# Side-chain changes in a minibinder for 6-phosphogluconolactonase

The surface this binder covers on bacterial 6-phosphogluconolactonase is built mostly from β-strands, with leucines and aromatic residues among them and charged residues nearby. The binder, 78 residues long, meets it with two strands, adjoining loops and its second helix.

Target sequence: MFDWILLGVGADGHTASLFPGQTNYDDANLSLVAAHPESGQLRVSKTARVLEAAKRISYLVLGAGKADIVEEINSSPANVLPYPAAKIHAKAGLTEWYLDLDAAAKIA

Starting binder: QLLENPNAPAALRELARIGIHIDVDISPVDAPPVPPRPVLRSPNGPTIFIFDSKEEAAATLRARLEREIERLRRRARQ

Predicted complex (target, then binder):
Amino acid sequence: MFDWILLGVGADGHTASLFPGQTNYDDANLSLVAAHPESGQLRVSKTARVLEAAKRISYLVLGAGKADIVEEINSSPANVLPYPAAKIHAKAGLTEWYLDLDAAAKIA
Amino acid sequence: QLLENPNAPAALRELARIGIHIDVDISPVDAPPVPPRPVLRSPNGPTIFIFDSKEEAAATLRARLEREIERLRRRARQ
């Protein structure tokens, strides 16, 4: 399906337009329409199934505003957190994280 | 190019035409370069790369993406 997907991570743990508490990880569709939890703005996103089928996922997570979410994700098993960015990994492939020092301040 | 222009769907469509499927769902990063950094790995989790700056992280990811695209193009010709 995808050879490589590049993703960001919000300070709330969202990725793509998949938000905590809203995400159906078993959605069989290829895409979905999500409402942003604060603004209500509708956004189109790939489903978790599409993301997890990629051969490689790379998360690019930069800046001091991300240090708390990075620490939380790094310190907990992926399955216990409510964050799509913590749960979504390449199930048959590689998952990588690219951080700067500011984003990694609490884990480096 | 892809990391510097997240609204470059023509470039992504051209790669898809030759069998290379890549999605970029992040904002671009601008700024000057900085020196190298250590790499951390978790044995039971994802590989984590930590860079001195956001510019270095983005540039490294772009360079790795470009090398992988070329590798996939070579494999497609064989």

Every structure and binding effect described here comes from computation, not experiment. Each design makes its changes to the working design, the best so far, and is compared with it.

## 1. What does I26->L do?

Result: The modelled interaction is about as strong as before. In this binder loop, leucine rests against the target's L6, L7 and L60, just as isoleucine does. The greasy patch seems to accept either shape. The starting binder remains the working design.

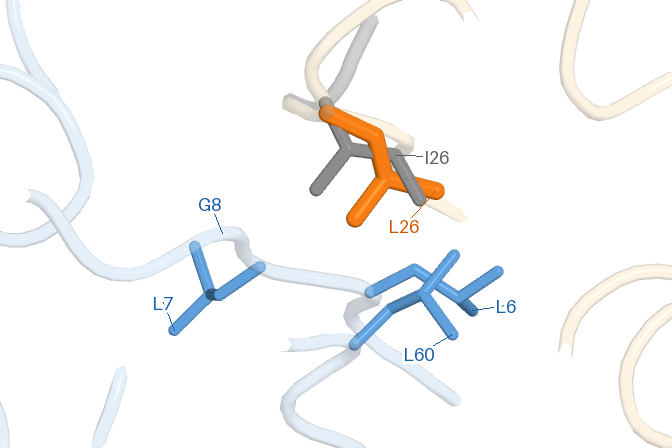
I26->L beside target L6, L7, G8 and L60, with the old side chain gray, the new one orange and target residues blue. Each close-up shows one of several predicted models, with close polar atoms joined by dashes; a bond that most other predictions lack is treated as absent in the text.

## 2. How does S53->A affect binding?

Result: It is predicted to diminish binding, and is dropped. The binder's S53, in the loop before the second helix, only grazes target D100, yet with alanine there is no reliable model of the complex. So faint a contact hardly explains this. The serine hydroxyl may help start the helix.

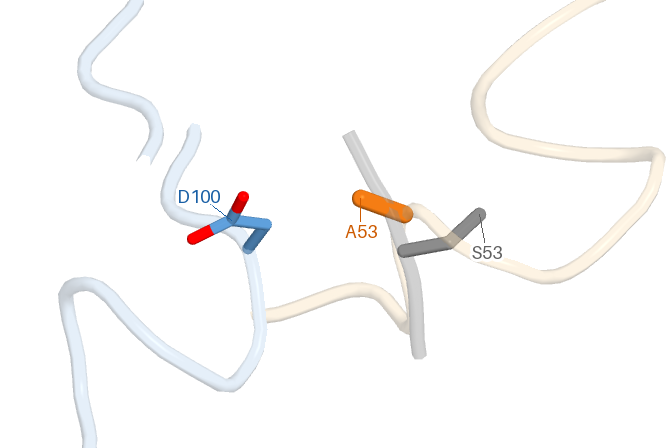
S53->A near target D100.

## 3. What happens with I50->F + L65->Q?

Result: The modelled interaction gets weaker, so neither change stays. I50, on the binder's second strand, lies against target L99 and A104, while L65, on the second helix, meets target W4. The variant's placement is uncertain. Phenylalanine may be too bulky or glutamine too polar, but their effects cannot be separated.

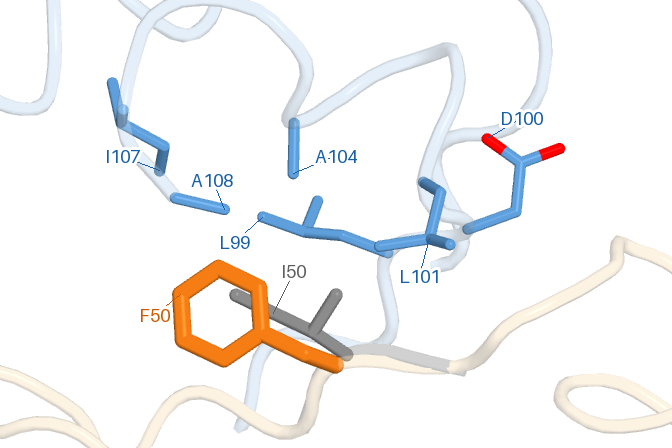
I50->F among target L99, L101, A104 and their neighbours.

## 4. How does A57->D + L65->H fare?

Result: Predicted binding falls, and the pair is discarded. A57, on the binder's second helix, sits just within reach of target L60, L62, Y98 and L99. Aspartate could bury a charge there, while histidine offers target W4 a more polar partner than leucine. With no dependable bound structure, either could be responsible.

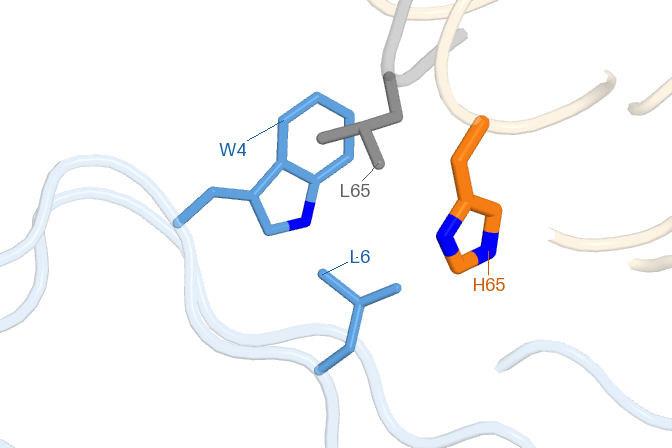
L65->H near target W4 and L6, with the variant laid onto the earlier design's pose.

## 5. What comes of I48->L + A57->R?

Result: This pair is predicted to diminish binding and is set aside. I48, on the binder's second strand, nestles against target W97 and L99, and the variant has no convincing docked position. Leucine may suit the strand less well. Alternatively, arginine, like aspartate, may be too large and charged for the hydrophobic surroundings of binder position 57.

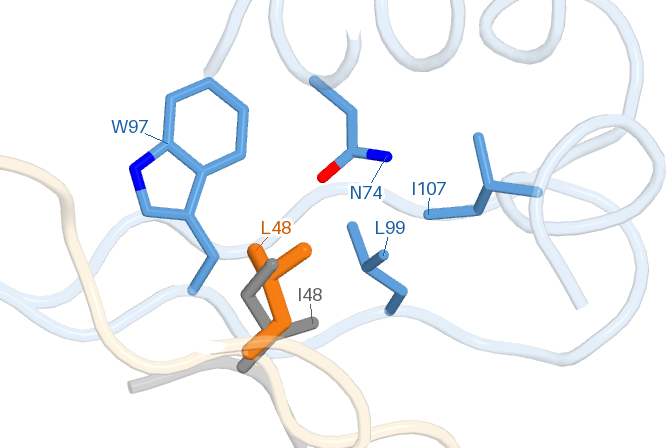
I48->L beside target N74, W97, L99 and I107.

## 6. What does L65->Y do?

Result: Predicted binding holds level. Leucine on the binder's helix touches target W4, and tyrosine reaches target L6 as well, with the binder shifting position. The ring fits, but its added reach brings no clear gain, so leucine stays.

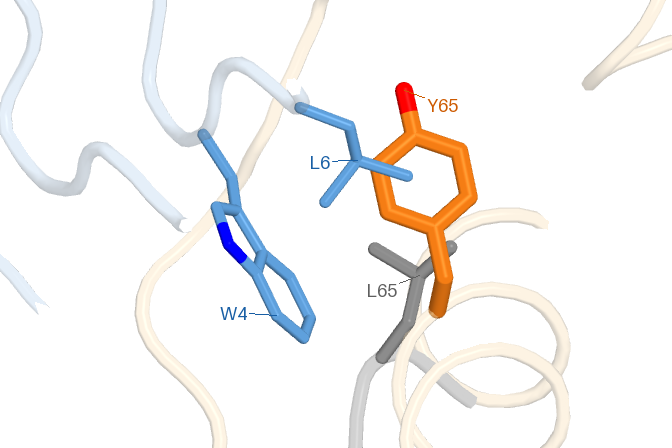
L65->Y next to target W4 and L6.

## 7. And what about L65->W?

Result: The modelled interaction is essentially unchanged. Tryptophan also spans target W4 and L6, but the binder moves and its L72 loses touch with target D3. The site appears to tolerate large aromatics without rewarding them. The working design is still the starting binder.

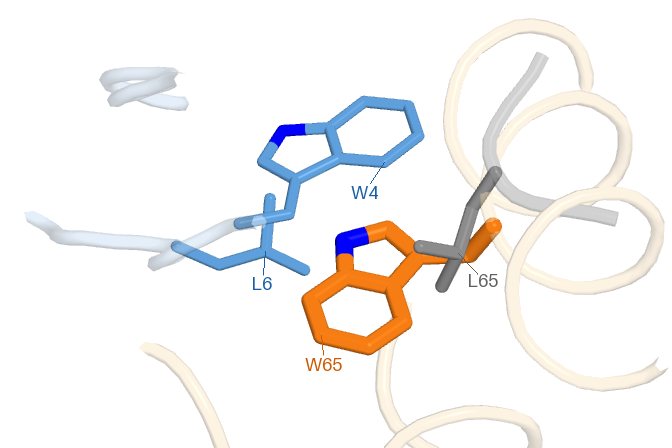
L65->W next to target W4 and L6.

## 8. What is the effect of D25->M + T47->D?

Result: The modelled interaction gets weaker, and both changes are left behind. The originals make backbone hydrogen bonds: binder loop residue D25 with target L6 and G8, and second-strand T47 with target T95 and W97. The variant cannot be placed with confidence. Aspartate is a poor strand former and might loosen the pairing, though the methionine could matter too.

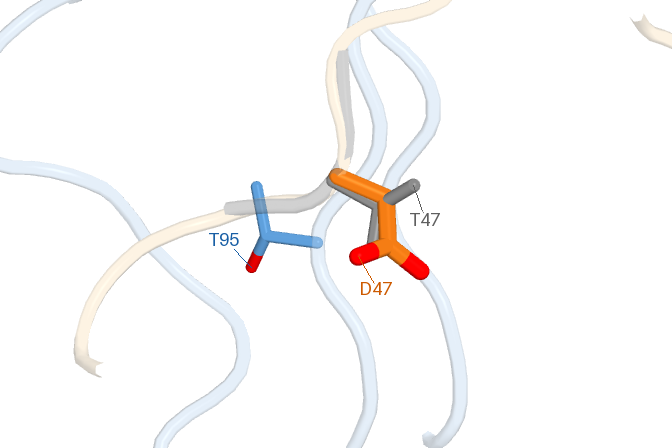
T47->D beside target T95.

## 9. What follows from I22->L?

Result: The change is predicted to boost binding greatly, and this becomes the working design. On the binder's first strand, isoleucine only brushes target F2, W4 and L6, whereas leucine settles against L6. Binder G19 gains backbone hydrogen bonds to target D3 and W4, and binder H21 now meets target I5.

The strand appears to slide along its partner, with H21 taking over the backbone bonds that binder D23 made to target W4 and L6. The benefit probably comes from this new alignment as much as from the leucine's own contact.

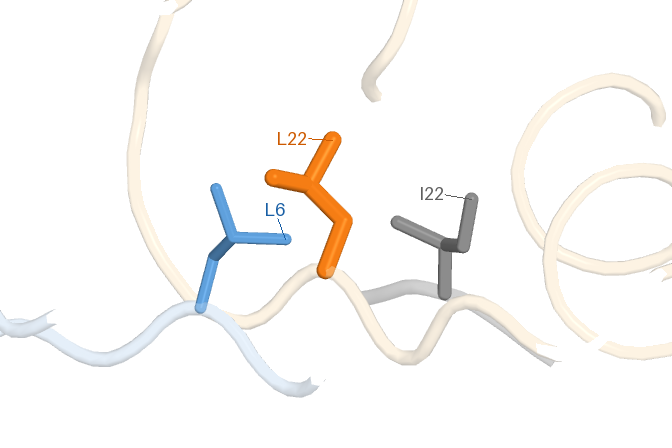
I22->L beside target L6, with the old binder laid onto the new pose.

## 10. How does I18->Y + D23->P turn out?

Result: The modelled interaction gets much weaker, so the pair is dropped. Position 18, on the binder's first helix, only skims target D3 with either residue. On the first strand, proline touches target L6 but loses D23's backbone hydrogen bond to it. Binder H21, V24 and L65 also lose their respective contacts with target K46, G8 and L6. Proline, which has no backbone NH, is the likelier cause, although it is not tested alone.

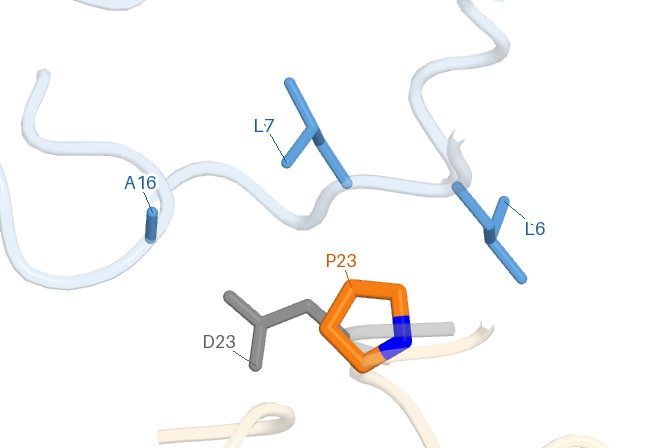
D23->P near target L6, L7 and A16.

## 11. Where does A16->I + F51->Y lead?

Result: Binding is predicted to stay about the same, and neither change is kept. Isoleucine on the binder's first helix makes real contact with target F2, which alanine scarcely reaches. On the second strand, tyrosine preserves phenylalanine's contact with target Y98 and its backbone bonds to L99 and L101. The extra hydrophobic contact brings no evident net benefit.

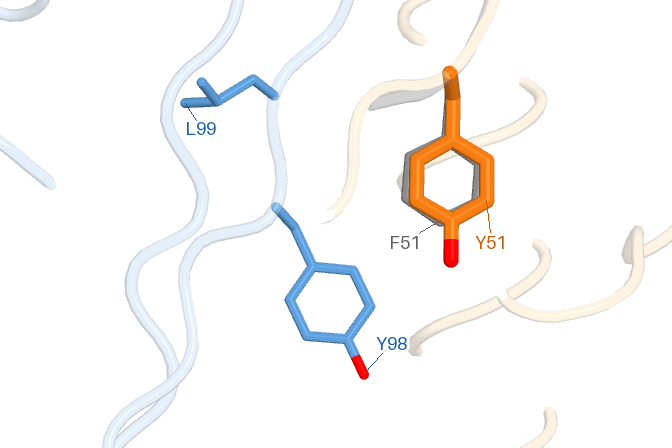
F51->Y beside target Y98 and L99.

## 12. What does T47->L + R64->M do?

Result: The modelled interaction holds steady, and the working design stands. Leucine keeps the binder strand's backbone bonds to target T95 and W97. On the helix, methionine still touches target Y98 but gives up arginine's hydrogen bond to it, its salt bridge with E96 and its contact with W4. It also removes a positive charge near target R56, so losses and relief may cancel.

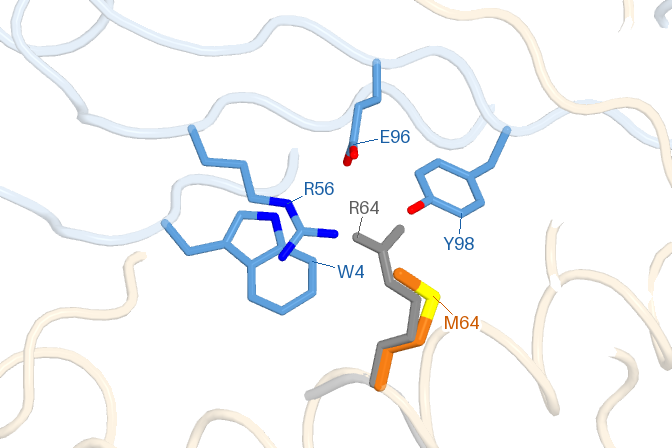
R64->M among target W4, R56, E96 and Y98.

## 13. How does P6->L affect the binder?

Result: There is no appreciable change in predicted binding. This binder loop position makes no lasting contact with the target as either proline or leucine, which probably explains the indifference. Proline stays.

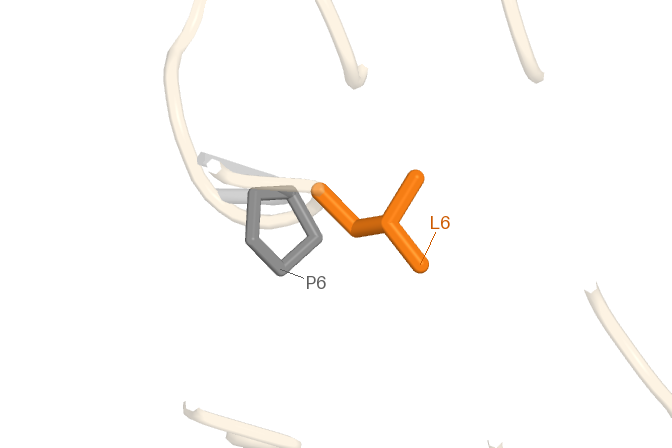
P6->L, with no target residue close enough to be drawn.

## 14. What happens with K54->L?

Result: It is predicted to diminish binding sharply and is rejected. K54, early in the binder's second helix, lies against target L62 and D100. With leucine, no reliable bound arrangement emerges. Lysine plausibly suits this mixed spot by offering a carbon chain to L62 and a positive tip near the acidic D100, which leucine cannot match.

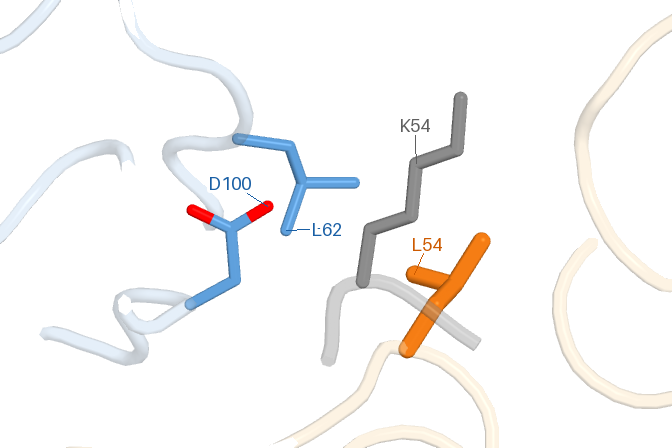
K54->L beside target L62 and D100.

## 15. How does F49->Y + A58->K fare?

Result: The modelled interaction gets stronger, and both changes join I22->L in the working design. Tyrosine on the binder's second strand retains phenylalanine's contacts with target E96 and Y98 and its backbone bonds to W97 and L99. On the helix, lysine reaches target L62, where alanine had no stable contact, while binder R64 loses contact with target W4. The lysine's added reach is a plausible explanation, but the credit belongs to the pair.

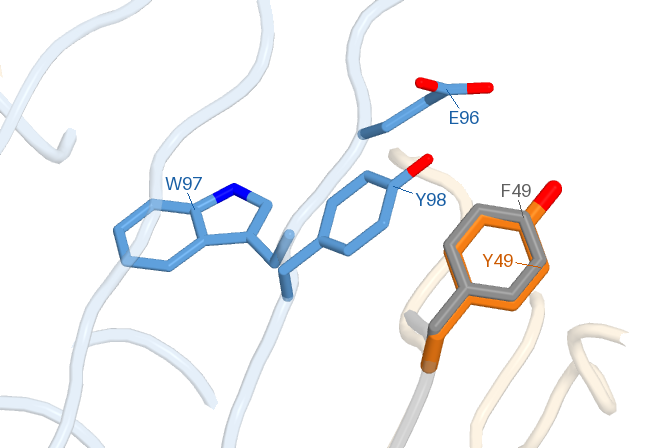
F49->Y beside target E96, W97 and Y98.

## 16. What comes of H21->Y + Y49->P?

Result: Predicted binding declines, and the changes are not adopted. On the binder's first strand, tyrosine keeps histidine's contacts with target F2, I5 and K46 and its backbone bonds to W4 and L6. On the second, proline loses the contacts with target E96 and Y98 and the backbone bonds to W97 and L99, which it now only grazes.

Binder P46 also leaves target T95 and W97, and V24 leaves target G8. New contacts, from binder R37 to target L101 and binder V39 to target A108, do not make up for this. Broken strand pairing at the proline is the likely cause.

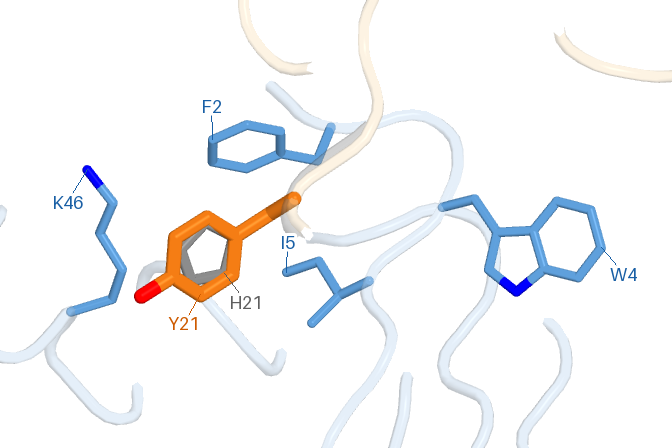
H21->Y among target F2, W4, I5 and K46.

## The final design

The best overall is design 15, carrying I22->L + F49->Y + A58->K. It is predicted to bind far more strongly than the starting binder, with a confidently modelled interface.

Final binder: QLLENPNAPAALRELARIGIHLDVDISPVDAPPVPPRPVLRSPNGPTIYIFDSKEEAKATLRARLEREIERLRRRARQ

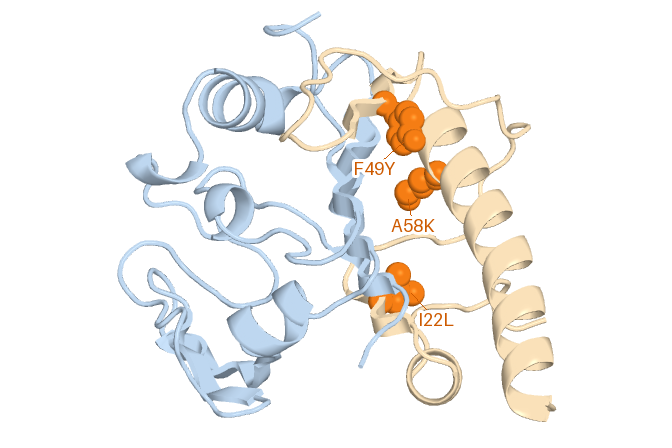
The whole final complex, with the target pale blue, the binder pale orange and side chains that differ from the start as orange spheres.

## What this target wants from a binder

The predictions favor backbone pairing along two stretches of the target. Binder G19, H21 and D23 bond to the stretch from D3 to L6, while T47, Y49 and F51 bond to the stretch from T95 to L101. Hydrophobic side chains support both: leucine at binder position 22 against target L6, isoleucines at 48 and 50 around target L99, and aromatics at 49 and 51 against target Y98.

On the binder's second helix, the models favor lysine at 54 near target L62 and D100, and lysine at 58 together with tyrosine at 49. L61 and a leucine or large aromatic at 65 cover target W4 and L6. The salt bridge from binder R64 appears dispensable, at least alongside T47->L.

The clearest things to avoid are leucine at binder position 54 and alanine at 53. Prolines in the pairing strands, aspartate at 47, charge at 57 and glutamine or histidine at 65 also look unfavorable, though each appears only alongside another change.